The target, a CheW-like domain-containing protein from Deferribacter: MFLLFDYNQKTLAVNLYDVKNIVLTEDIYPLPFIGNILLGLVNIKGELLPVFNLNTIFKDNFISASKKLISFQNGYNFLIPSDGKIFIENEPGEKIETNLENEFIKANYKCNRKIINLLNLNKIKDQINNTLLKEAK

The starting binder, a nanobody numbered sequentially along its chain: QVQLVESGGGLVQAGGSLRLSCAASGIIPNRYFMAWYRQDPGKQRALVARIDSPTRILYDDSVKGRFTISRDNAKNTVHLQMNSLKPEDTAVYYCNALDLDTAENYWGQGTQVTVSS

A model of the two together, with the target as the first chain:
Amino acid sequence: MFLLFDYNQKTLAVNLYDVKNIVLTEDIYPLPFIGNILLGLVNIKGELLPVFNLNTIFKDNFISASKKLISFQNGYNFLIPSDGKIFIENEPGEKIETNLENEFIKANYKCNRKIINLLNLNKIKDQINNTLLKEAK
Amino acid sequence: QVQLVESGGGLVQAGGSLRLSCAASGIIPNRYFMAWYRQDPGKQRALVARIDSPTRILYDDSVKGRFTISRDNAKNTVHLQMNSLKPEDTAVYYCNALDLDTAENYWGQGTQVTVSS
């Protein structure tokens, strides 16, 4: 089962098992020298968490006005933005070829003539951690 | 418009059982997380159980093995089966719906559960 969400006219997916919550935020605290990886930090109930910049995956310059963030469990201590619809998909359709050059995409699915990109949360986690470790040193 | 109405609360002796029901209207099955929360006096509401899909259910550790959340999309109802009740389970219980598209939370009026020793 997937949580499907919109980003820049793309339909992305994450495993529903990894989803913790959907939240609205008023403020993302920017980190200008790493803004191509992270949109910034957000305070969630007293904890500062990084917001991943999906432009890292798609190498585009899209700027979303949306304040919706997907939070995760299972050791994924970061948030991913959505700029549109969010819903549960029980039947993700046919799995198609996954051997694309993008390490942040775990698999692709075809549903109703639409391509759904299943995100690789482990690769996103590794990218965030490597970025934050470099800045701490 | 989303409306949630709880029922099934009451007074029960320790070791007993209750079944809470939530009549939900305005709910689209794949767009909402449905949950039960509890509230103790002077505290914020705390998650008891949440059902995201037929196969994705979350429980607070204190109720695992004793409580079962279920959802009937055809009847637009959510249930909390509460077995082996303890005095510590005494609280007001609220039905909750989280709209995944808007991130808005909807709440019922609450139903009192009182467990006597």

The site spans the target's helical L16 and Y17, the strand residues K20 to I22, L24, K68 and I86 to I88, and neighboring loops. All structures and outcomes here are computed, not measured. Mutations are always in the binder, and the baseline is the best design so far.

In CDR2, R56 lies against target L16 and Y17 and hydrogen-bonds to their backbone and that of V19. What does R56S do?

Result: A predicted loss. S56 touches only target L16, so serine is probably too small to cover this patch.

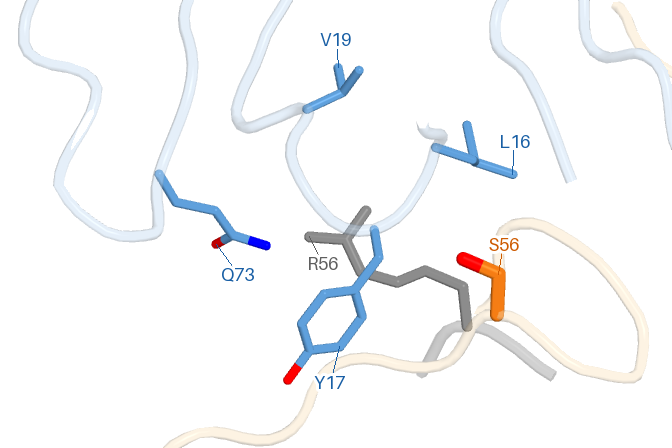
R56S beside target L16, Y17, V19 and Q73, with the old side chain gray, the new one orange and target residues blue. Dashes in these pictures mark polar contacts in a single prediction; a bond that most other predictions lack is treated as absent in the text.

N30 in CDR1 forms a backbone hydrogen bond with target I88, while CDR2's D52 grazes target L16 and I88, and L58 grazes Q73. How does N30F/D52T/R56H/L58F fare?

Result: It scores below the baseline. T52 meets target L16 and F58 meets K20 and Q73, but positions 30 and 56 lose their hydrogen bonds. No single mutation can be blamed.

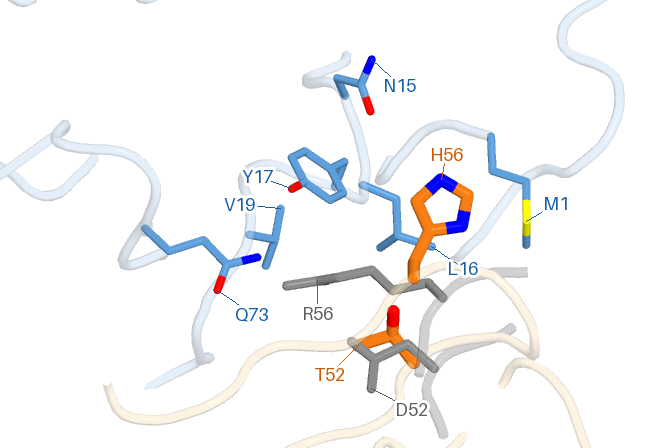
R56H and D52T near target M1, L16, Y17 and V19.

L98 in CDR3 only brushes target N21 and I22. What follows from L98W?

Result: A large predicted loss, with no reliable binding arrangement. The indole ring may be too bulky here.

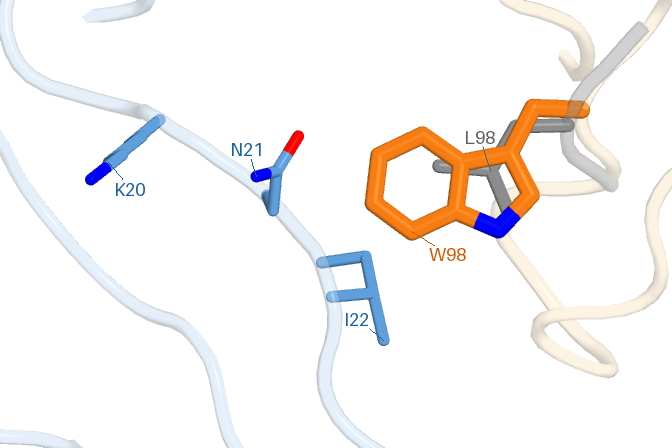
L98W with target K20, N21 and I22.

Y32 skims target I88, S53 rests on target M1, and D101 forms a salt bridge with target K68. What about Y32F/S53L/R56L/D101Q?

Result: The calculation strongly disfavors it. L53 extends to target I88 and N90, and Q101 to K85 and I86. The lost salt bridge and R56 hydrogen bonds may outweigh these additions, though the effects cannot be separated.

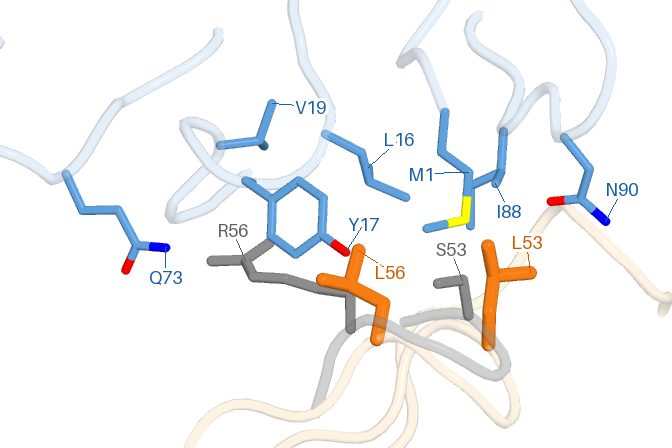
R56L and S53L among target M1, L16, Y17, I88 and N90.

How does S53Q alone, at the contact with target M1, compare?

Result: It scores far below the baseline. Like leucine, glutamine reaches target I88 and N90. The contacts do not explain the loss, but a small residue may suit this position better.

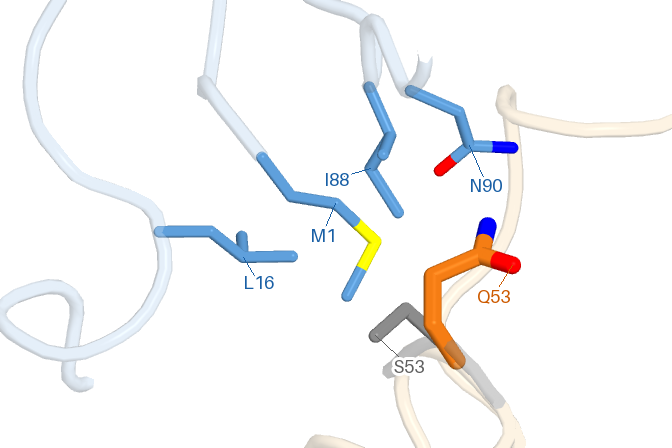
S53Q with target M1, L16, I88 and N90.

D52 holds a carboxylate at the edge of target L16 and I88. What is the effect of D52I?

Result: A predicted gain, and this candidate becomes the baseline. I52 settles against target L16, and R50 adds a hydrogen bond to target N21, though R56 loses contact with L16 and its bond to V19. A hydrocarbon side chain probably suits this nonpolar surface better than a charge.

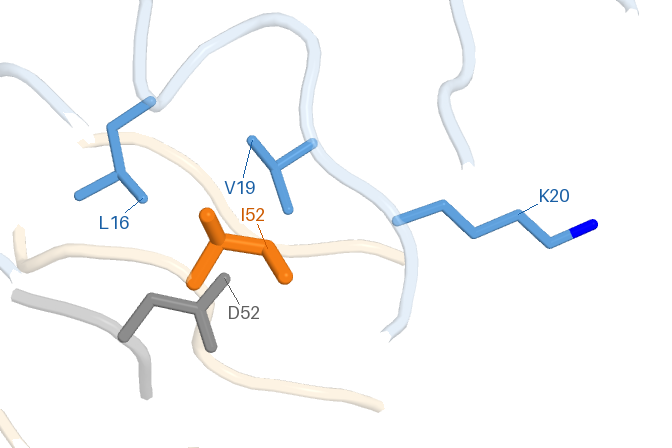
D52I beside target L16, V19 and K20.

R50 now hydrogen-bonds to target N21 and the K20 backbone. N30 still holds target I88, L98 touches target I22, and A103 lies along target I22 to L24. How does N30T/R50K/L98I/A103T perform?

Result: It is predicted to be severely damaging, and no dependable complex emerges. The substitutions look modest, but the culprit cannot be singled out.

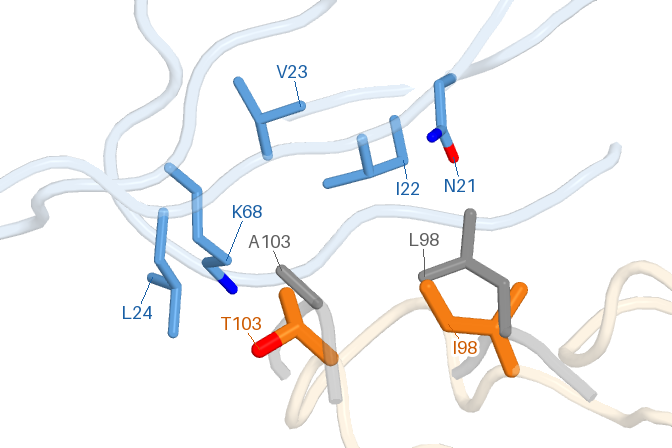
A103T and L98I near target N21 to L24 and K68.

L58 sits against target K20 and Q73 in this baseline. What happens with L58F?

Result: A large predicted loss, with the binder's placement uncertain. The ring may be hard to accommodate alongside the current neighboring side chains.

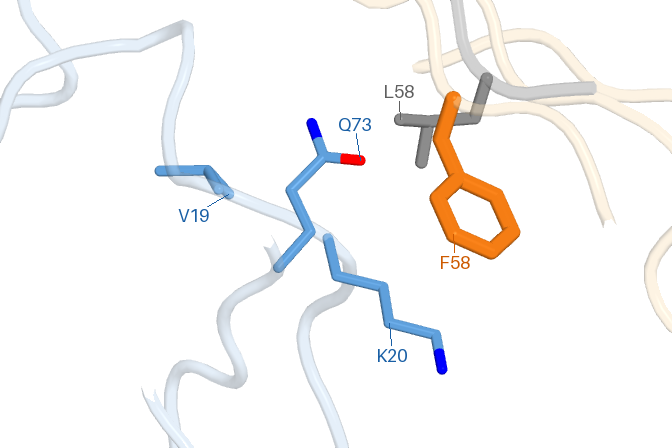
L58F with target V19, K20 and Q73.

D101 pairs with target K68 and bonds to the I86 backbone, while N30, I52 and L58 contact target I88, L16 and K20, respectively. Where does N30I/I52E/L58Q/D101W stand?

Result: Far below the baseline, without a trustworthy model of the complex. Returning a charge to position 52 and removing one from 101 are both plausible costs.

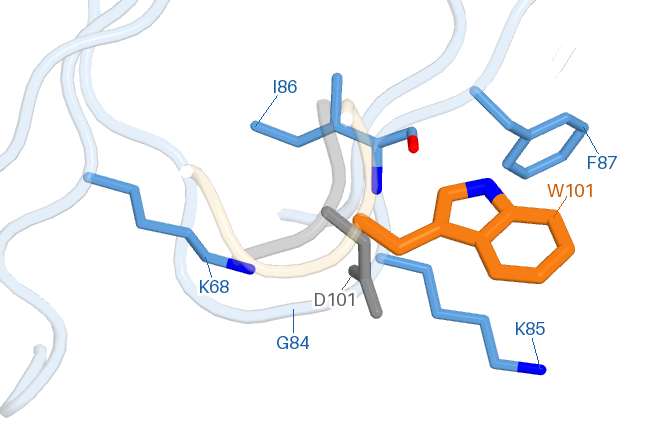
D101W, laid onto the earlier design's pose, near target K68 and G84 to F87.

What does R50N do, shortening the residue that bonds to target K20 and N21?

Result: It is strongly disfavored and yields no convincing placement. With the rest of the binder unchanged, asparagine may not reach those partners.

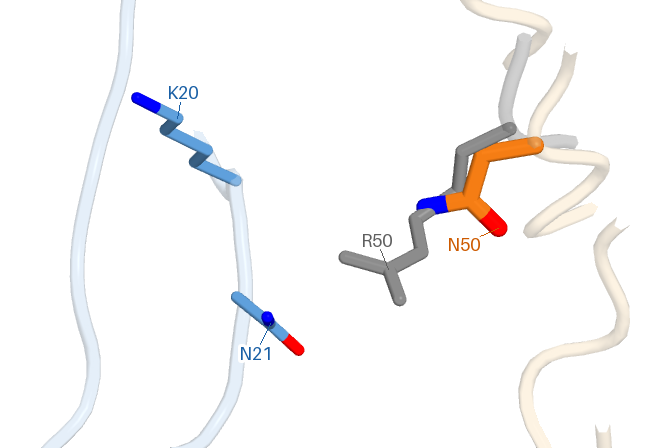
R50N facing target K20 and N21.

F33 in CDR1 covers target L16, V19 and I88. How is F33L received?

Result: The predicted loss is large, and the binding mode is unresolved. Leucine is also hydrophobic, so the ring's size or flat shape probably matters.

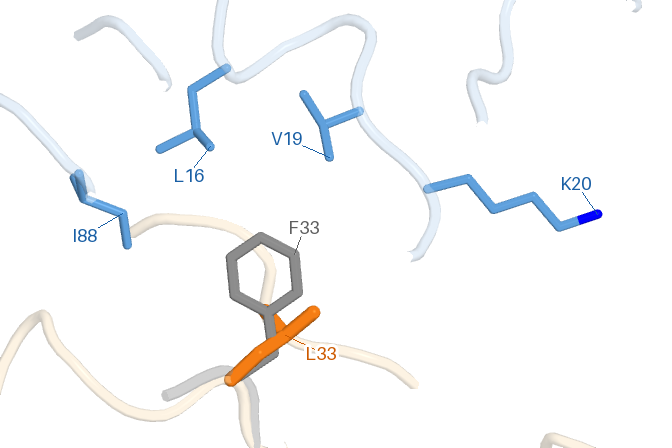
F33L, laid onto the earlier design's pose, with target L16, V19, K20 and I88.

L98 leans on target I22. What comes of L98H?

Result: It scores far below the baseline. H98 touches target N21 and I22 and bonds to the I22 backbone, but R50 loses its bond to N21 and L58 leaves K20. As with tryptophan, a ring here seems to disturb the fit.

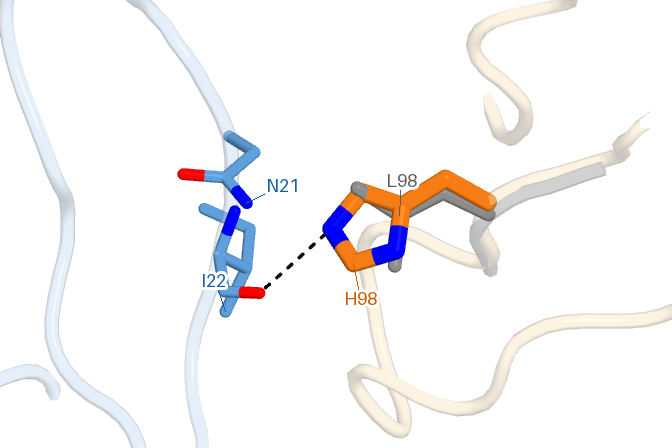
L98H beside target N21 and I22.

In this baseline, S53 touches target M1 and L16, and R56 bonds to target Y17, Q73 and N74. L58 and D101 still meet target K20 and K68. What is the verdict on S53R/R56I/L58S/D101R?

Result: It is predicted to be highly damaging, with no credible docked structure. R101 could repel target K68 and position 53 is again enlarged, but neither effect is isolated.

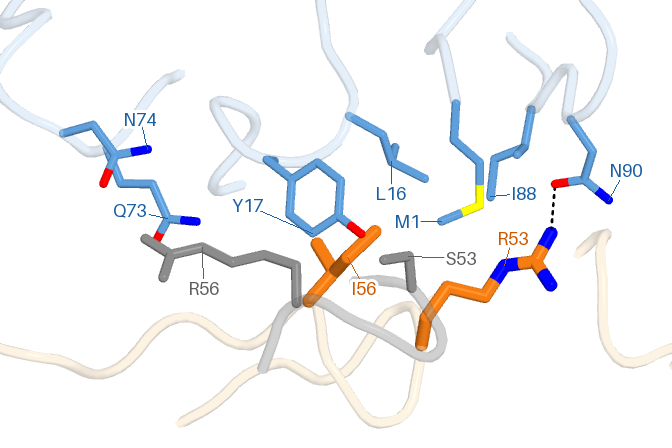
R56I and S53R near target M1, L16, Y17, Q73 and I88.

R50, R56, L58 and L98 together contact target Y17, K20 to I22, Q73 and N74. How does R50N/R56V/L58F/L98I do?

Result: It is favored and becomes the baseline. N50 keeps the bonds to target K20 and N21, V56 covers target L16 and Y17, and F58 and I98 retain their predecessors' partners. Framework Y37 gains a bond to target N21, F33 shifts from target L16 toward N21 and I22, and N30 releases target I88.

R50N and L58F each caused a large predicted loss alone, so their effects depend on context. Perhaps removing the long arginines lets the surfaces settle differently, but no one mutation can take the credit.

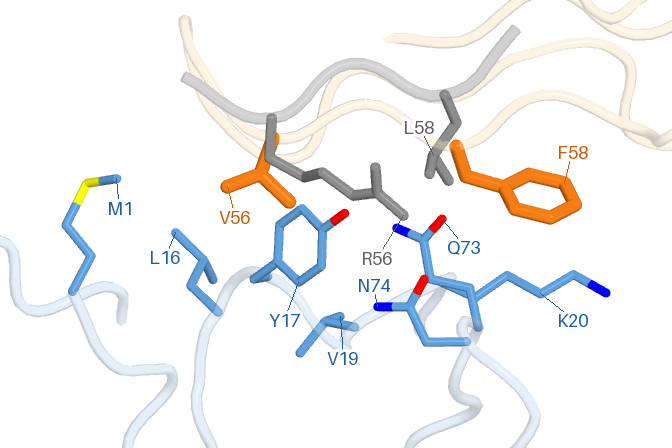
R56V and L58F near target L16, Y17, K20 and Q73.

L100 in CDR3 rests on target I86 and I88. What does its isomer do, in L100I?

Result: It is predicted to be advantageous and is kept. I100 adds target I22 and F87 to those contacts, and D101 bonds to the target I86 backbone, while L47 leaves target N21. Branching nearer the backbone probably fits this hydrophobic patch better.

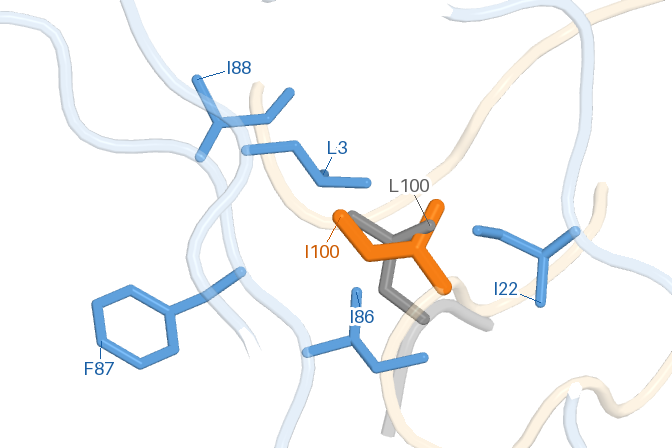
L100I among target L3, I22, I86, F87 and I88.

The best design, R50N/D52I/R56V/L58F/L98I/L100I, scores far above the start and has a confidently predicted interface: QVQLVESGGGLVQAGGSLRLSCAASGIIPNRYFMAWYRQDPGKQRALVANIISPTVIFYDDSVKGRFTISRDNAKNTVHLQMNSLKPEDTAVYYCNAIDIDTAENYWGQGTQVTVSS

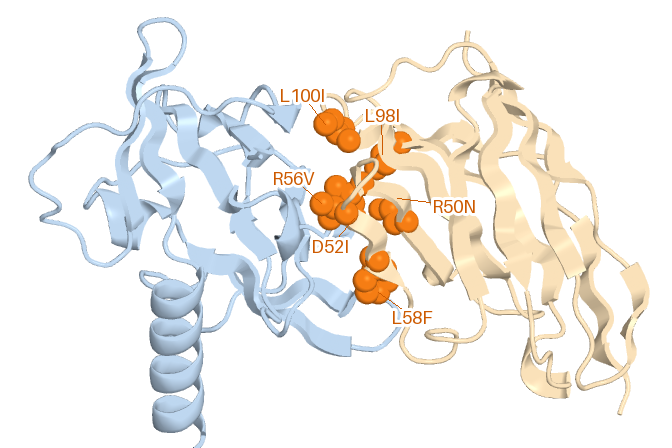
The whole final complex, with the target pale blue, the binder pale orange and side chains that differ from the start as orange spheres.

For this target, the predictions favor branched hydrophobic side chains on two patches: binder I52 and V56 around target L16 and Y17, and binder I98 and I100 around target I22 and I86 to I88. Between them, binder F33 supplies an aromatic ring, Y37 and N50 hydrogen-bond to target N21, and F58 lies against target K20. Binder D101 stays by target K68, although it was never changed alone.

The predictions disfavor serine at binder position 56, an acid at 52, larger residues at 53, leucine at 33, and tryptophan or histidine at 98. They support N50 and F58 only together, in the company of V56 and I98.